User: The target is an acyl-CoA thioesterase from Eubacteriales, possibly just one domain of it, and the binder is a nanobody. Where do they meet?

Target: MRKYETEIRVIYADTDAMGIVYHTNYIKWFEAGRNEYLRQIGYPYSRLEEEGVWLPVAAVNCEYKAPARYDDILLIQTGVAEMKAATVIIKYEIYNKETGELLVTGNSKHAITDPQLKPIRLKKVNPDLFERIMSDI

Starting nanobody: EVQLVESGGGLVQAGGSLRLSCVASGIVIEDRELAWYRQPPGNERDWVATIAESMHFYADSVKGRFTVSRDNAKNTLYLQMNSLEPEDTATYYCWDEDENIWGQGTLVTVSS

Predicted starting complex, target first:
């Protein structure tokens, strides 16, 4: 599985009063990693939408290993773990850049649909995107 | 060999309910992406519902009335149809996207 990397610097808005990252922000950062993954493979979300492909989120799972703090630099590694006919499973790992410590792991499950939320077979409707994703698994 | 066999169709009065079954063999339906389609008399097949992972999707015409589900122990996909209307009259098919395989269909007739 090829992984794509994004950096985020933790700001006070991401933290509680003690400067510890509030846990819901990791899900937001999964989304940032997912968006950057799509951009780096040549299919930013805007292109997907223009080509009639939507990726609604069905589930997000998150496991918190260690805290992150204000001003930490986080490395978000994102990759596709599994591609089914009309669903995709994306895996995330978040590290502290300076220490190398694994902070968070998780995944998200997405339907592959048209704009009316009807499931579509990506291999059939966008074979270039399908093959591009499959080359990295 | 992969096969899908629908059953549970029949004649029902408007406002009534039916439960369709689609029994799979040659595959394990757990985590597969499966759908119901229907073909009204003299018309093309229309999408009805899809089950994929924990997600359930419905055509606008059946939202709130139909429920798709599966029983992994029985290797069976279900379509619960409530508040049936005459326009729901069709042959209903189950479909396995991964194998691109259709069942034989089961006829549902809704009388006014």

Reply: The site spans target strands carrying Ala58, Thr87 and Lys109 to Ala111, and loops including Lys84 to Ala86 and Lys118 to Arg121. Numbering is sequential along each chain, with no antibody scheme. Every structure and effect here comes from a computed prediction of the interface, not a measurement. Each step modifies the parent sequence, meaning the best design so far.

User: What do p.Ala52Tyr, p.Glu97Asp and p.Asp98Glu do to binding?

Reply: They greatly strengthen predicted binding and are carried forward. In CDR2, Ala52 only grazes target Thr87, whereas Tyr52 lies against target Ala58, Thr87, Lys109, His110 and Ala111. In CDR3, the shorter Asp97 gives up a salt bridge to target Arg121 but hydrogen-bonds to target Thr87 and the backbone of Ala85 and Ala86. The longer Glu98 pairs with target Lys84. The pose also shifts, and no substitution can be credited alone.

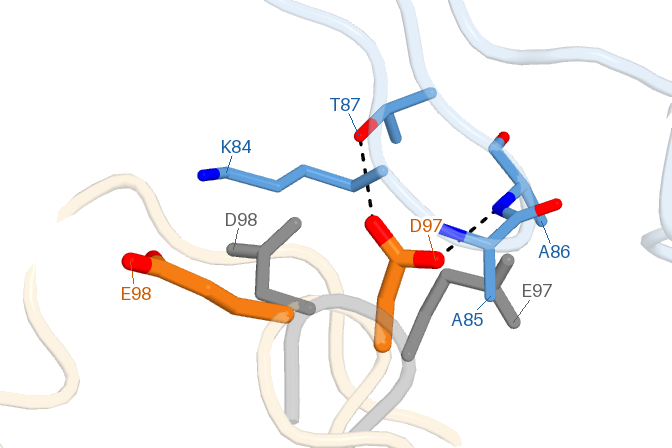
Substitutions p.Glu97Asp and p.Asp98Glu, with old side chains gray, new ones orange, and target Lys84 to Thr87 blue. In every panel, a dashed line is a polar contact in that particular model; the description keeps to bonds found in a majority of the models.

User: Is the variant with p.Asp31Gly, p.Phe57Asn and p.Glu98Pro a gain, a loss or neutral?

Reply: A large predicted loss. The parent's Asp31 has no stable contact, but its Phe57 rests on target Pro56 and Leu117, and its Glu98 pairs with target Lys84. Losing that ring and charge may matter, though the variant cannot be placed reliably.

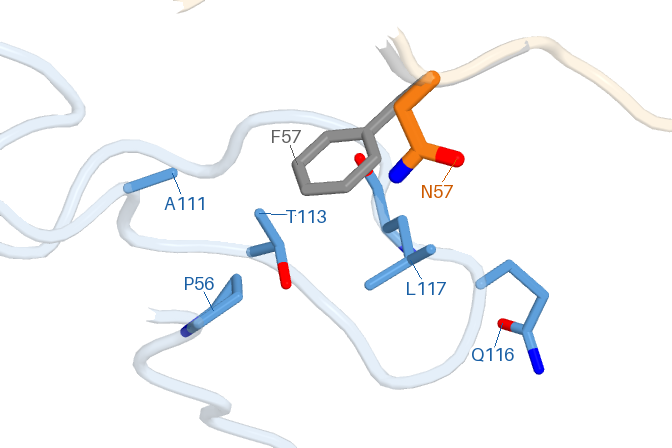
Substitution p.Phe57Asn near target Pro56 and Leu117.

User: Do p.Thr50Asp, p.Tyr52Ala and p.Phe57Glu compromise recognition?

Reply: Yes, predicted recognition suffers severely. No dependable pose emerges. The tyrosine's broad contact surface is removed, and acids replace residues facing target Pro119, Pro56 and Leu117, nonpolar neighbours that probably accommodate charge poorly.

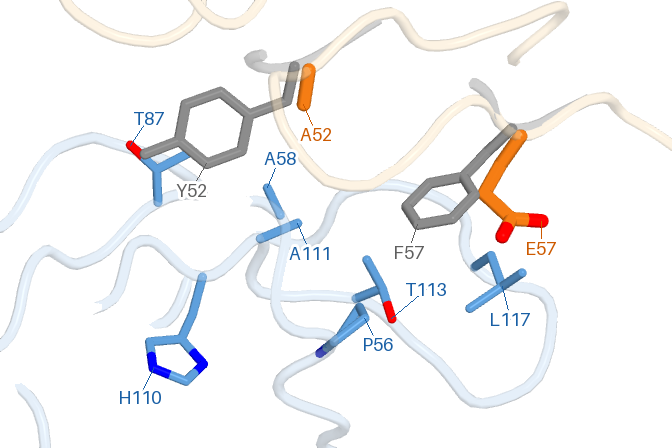
Substitutions p.Tyr52Ala and p.Phe57Glu near target Pro56, Ala58, Ala111 and Leu117.

User: With p.Tyr52Ile and p.Glu53Lys, is the complex more or less stable?

Reply: Much less stable, as modelled. Ile52 keeps contact with target Ala58, Lys109 and Ala111 but not Thr87 or His110. Lys53 still touches target Lys109, but puts a like charge where Glu53 makes a salt bridge, a plausible penalty.

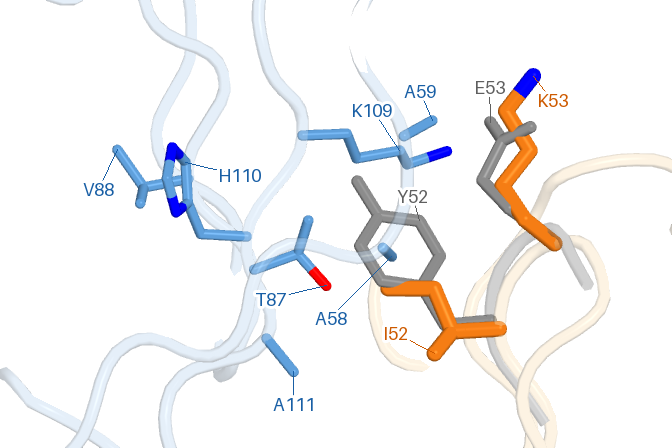
Substitutions p.Tyr52Ile and p.Glu53Lys near target Ala58, Ala59 and Lys109.

User: How does p.Tyr52Ile with p.Glu98Ser affect binding?

Reply: Predicted binding holds steady, and the parent sequence stays. Ile52 makes the same reduced contacts, while Ser98 trades the salt bridge to target Lys84 for a hydrogen bond. Isoleucine thus seems tolerable, which implicates Lys53 in the previous step, unless the serine is compensating here.

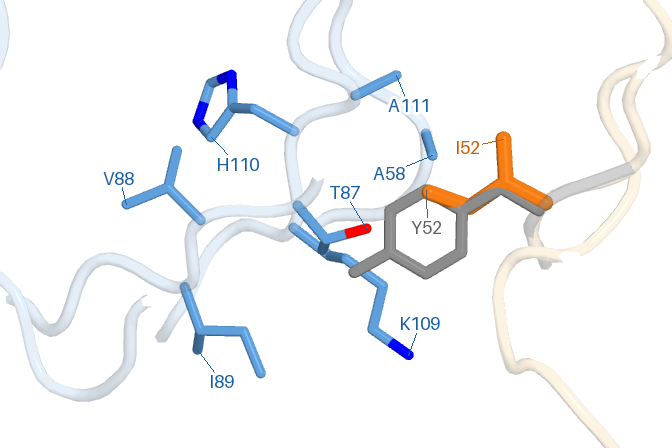
Substitution p.Tyr52Ile near target Ala58, Lys109 and Ala111.

User: Label p.Thr50Val with p.Glu53Asn as gain, loss or neutral.

Reply: Loss, and a large one in the prediction. The parent's Thr50 touches target Pro119, and valine is similar in size, so suspicion falls on Asn53, which cannot form a salt bridge with target Lys109. With the pose uncertain and the substitutions paired, that remains an inference.

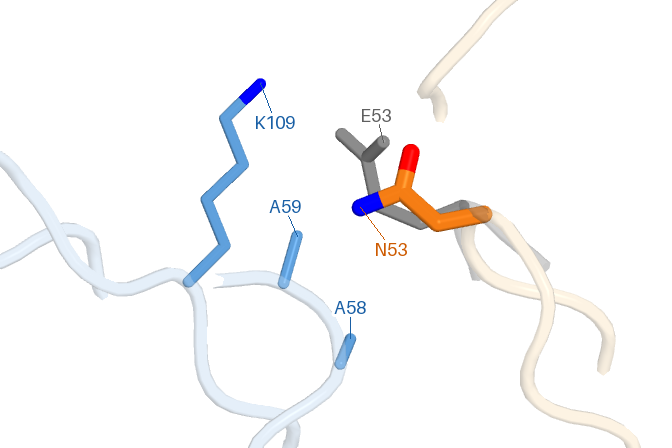
Substitution p.Glu53Asn near target Ala58, Ala59 and Lys109.

User: Is recognition compromised by p.Thr50Tyr, p.Glu53Met and p.Asn100Trp?

Reply: Yes, it is predicted to be far poorer. The acid facing target Lys109 disappears again, and bulky rings may crowd target Pro119 and Ala85. There is no trustworthy pose to distinguish these explanations.

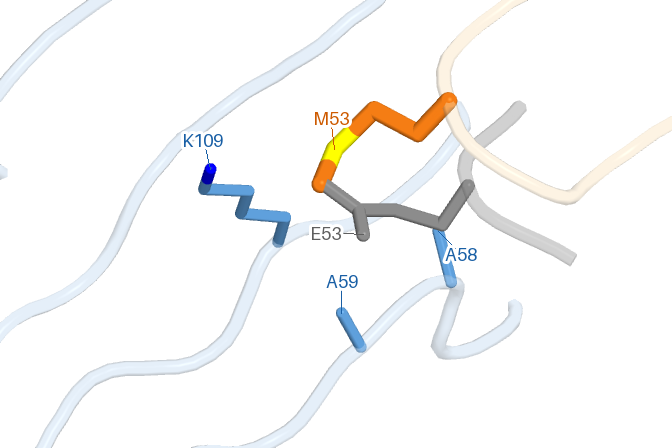
Substitution p.Glu53Met near target Ala58, Ala59 and Lys109.

User: Does p.Tyr52His alone make the complex more or less stable?

Reply: Far less stable, by prediction. The variant's placement is unresolved. Histidine is smaller than tyrosine and more polar than isoleucine, so the patch around target Ala58 and Ala111 appears to need hydrophobic bulk more than simply a ring.

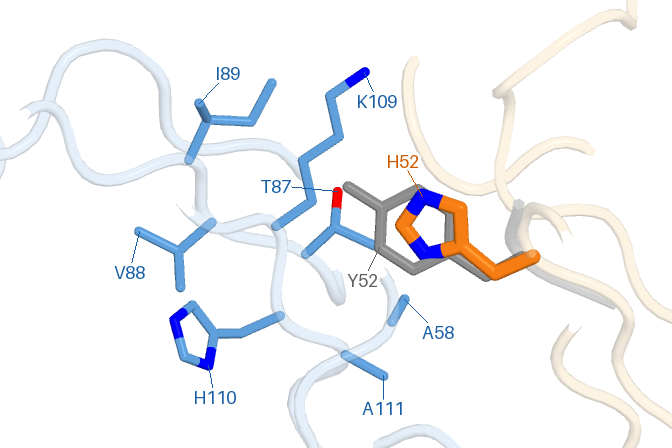
Substitution p.Tyr52His near target Ala58, Thr87 and Ala111.

User: What happens to binding with p.Phe57Asn and p.Glu98Asp?

Reply: It is predicted to weaken sharply. Asn57 lacks the ring that covers target Pro56 and Leu117, and Asp98 keeps its charge but has less reach toward target Lys84. Either could contribute, and the new contacts cannot be read with confidence.

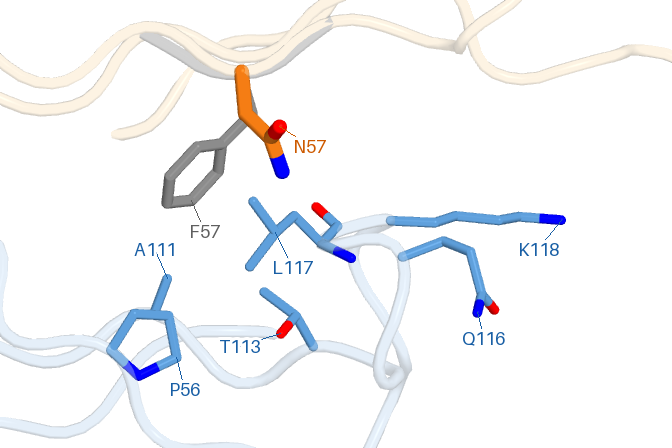
Substitution p.Phe57Asn near target Pro56, Leu117 and Lys118.

User: Gain, loss or neutral for p.Glu33Trp with p.Phe57Lys?

Reply: A large computed loss. Tryptophan in CDR1 may be too big beside target Thr87, and lysine brings charge toward nonpolar target Pro56 and Leu117. No reliable pose is available to check either idea.

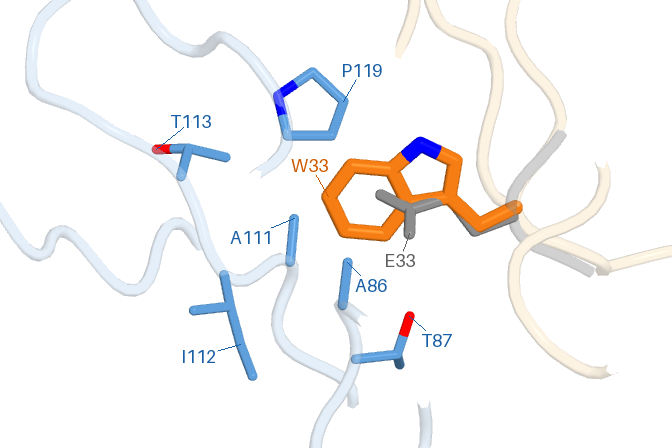
Substitution p.Glu33Trp near target Ala86, Thr87 and Ala111.

User: Does p.Glu33Leu compromise recognition?

Reply: No, predicted recognition improves, and Leu33 joins the parent sequence. Like the glutamate, it sits against target Thr87. Elsewhere, binder Trp95 gains contact with target Ala86 while binder Thr50 leaves target Pro119. The parent's Glu33 has no salt bridge to the target, so leucine probably fills that space without the cost of burying a charge.

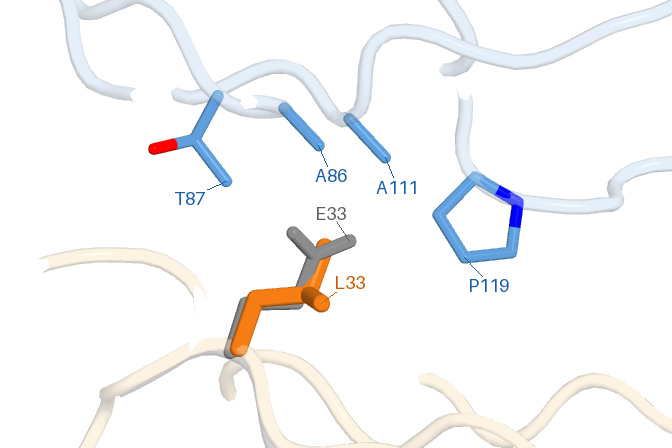
Substitution p.Glu33Leu near target Ala86, Thr87 and Ala111.

User: If p.Tyr52Asp, p.Glu53Tyr and p.Asp97Asn go in, is the complex more or less stable?

Reply: It is expected to be much less stable. Asp52 takes over the salt bridge to target Lys109 that Tyr53 cannot make, but retains packing only with target Ala58. Asn97 loses the backbone hydrogen bond to target Ala85. Relocating the salt bridge apparently cannot offset these losses.

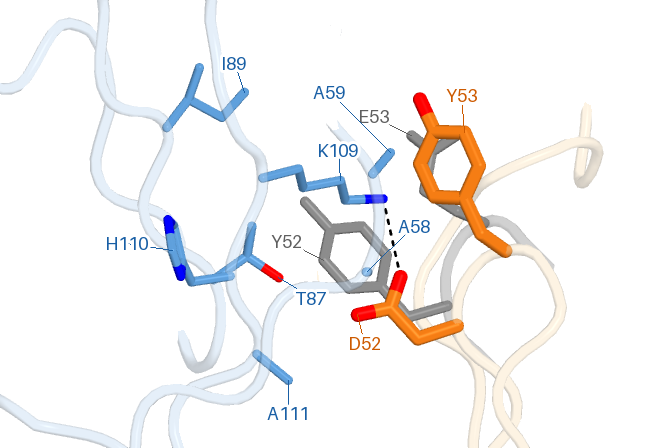
Substitutions p.Tyr52Asp and p.Glu53Tyr near target Ala58, Ala59 and Lys109.

User: What do p.Tyr52Leu, p.Glu53Tyr and p.Trp95Met do to binding?

Reply: They weaken predicted binding. Leu52 reaches only target Ala58 and Ala111, and Tyr53 loses target Lys109. Met95 merely brushes target Arg121, whereas the tryptophan lies against target Ala86 and Pro119. Thinner packing and the missing salt bridge may both count.

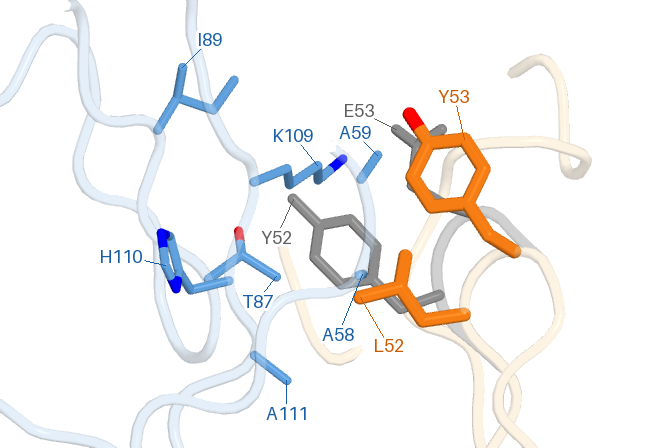
Substitutions p.Tyr52Leu and p.Glu53Tyr near target Ala58, Lys109 and Ala111.

User: Is p.Asp31Gly with p.Asn100Asp a gain, a loss or neutral?

Reply: A predicted gain, and both enter the parent sequence. Asn100 scarcely reaches target Arg121, whereas Asp100 forms a salt bridge with it and touches target Ala85. Binder position 31 has no lasting contact either way. The new charge pair is the likelier cause, though glycine could act indirectly.

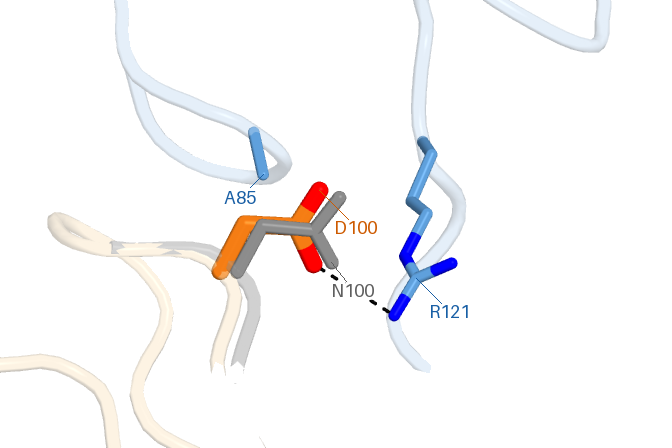
Substitution p.Asn100Asp near target Ala85 and Arg121.

User: Does p.Phe57Tyr impair recognition?

Reply: No, modelled recognition is essentially unaffected, and the parent keeps Phe57. Both rings cover target Pro56 and Leu117, so the hydroxyl seems to add little.

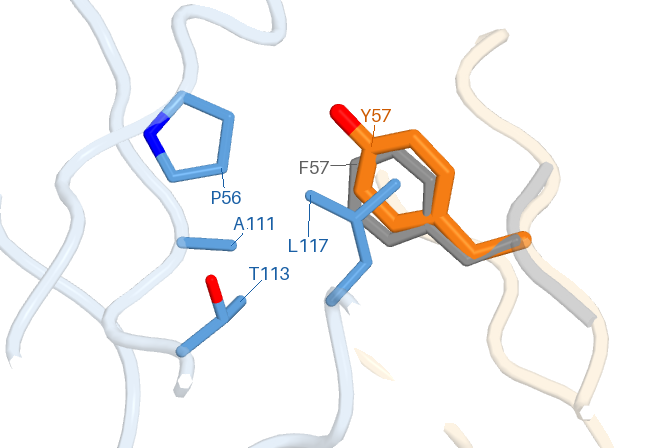
Substitution p.Phe57Tyr near target Pro56 and Leu117.

User: Is the complex more or less stable with p.His56Lys?

Reply: About equally stable in the prediction, so the parent sequence stands. Neither side chain contacts the target consistently, which probably explains the indifference.

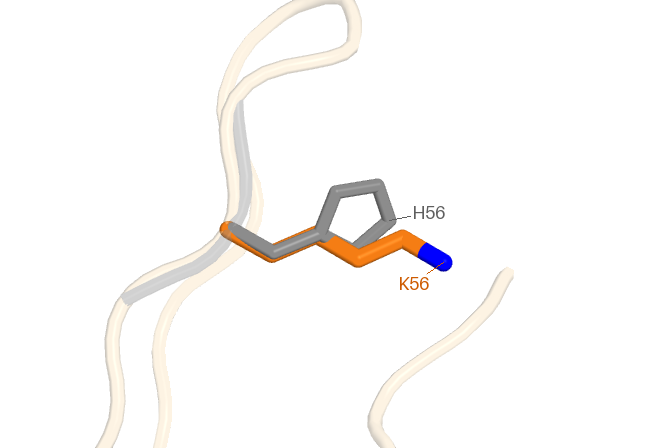
Substitution p.His56Lys, with no target residue near enough to draw.

User: Which design is best overall, and what does this target want?

Reply: The best carries p.Asp31Gly, p.Glu33Leu, p.Ala52Tyr, p.Glu97Asp, p.Asp98Glu and p.Asn100Asp. Its interface is confidently modelled, and its predicted binding is far better than at the start.

Final nanobody: EVQLVESGGGLVQAGGSLRLSCVASGIVIEGRLLAWYRQPPGNERDWVATIYESMHFYADSVKGRFTVSRDNAKNTLYLQMNSLEPEDTATYYCWDDEEDIWGQGTLVTVSS

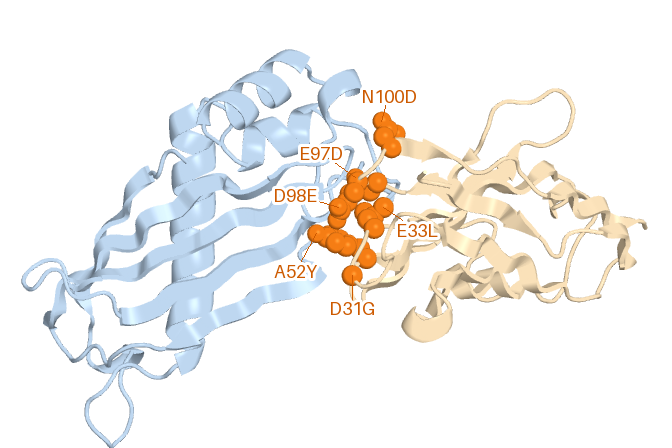
The whole final complex, with the target pale blue, the binder pale orange, and side chains that differ from the start as orange spheres.

The predictions favor hydrophobic packing flanked by well-placed acids. On the binder, that means Tyr52 over target Ala58 and Ala111, Leu33 against target Thr87 and Ala111, and phenylalanine or tyrosine at 57 against target Pro56 and Leu117. Binder Trp47 and Trp95 add packing on the target's loops, though neither is tested alone.

The favored acids are binder Glu53 paired with target Lys109, binder Asp100 paired with target Arg121, and binder Asp97 hydrogen-bonded to the target's Ala85 to Thr87 segment, all inferred from combined substitutions. Binder Glu98 looks less essential: serine is tolerated in one pairing, and in the final complex the glutamate touches target Lys84 without a salt bridge and lies near the like-charged target Glu82.

The predictions disfavor histidine at binder position 52. With less certainty about individual causes, they also argue against alanine or aspartate there, losing the acid at 53, and replacing the ring at 57 with a small polar or charged side chain.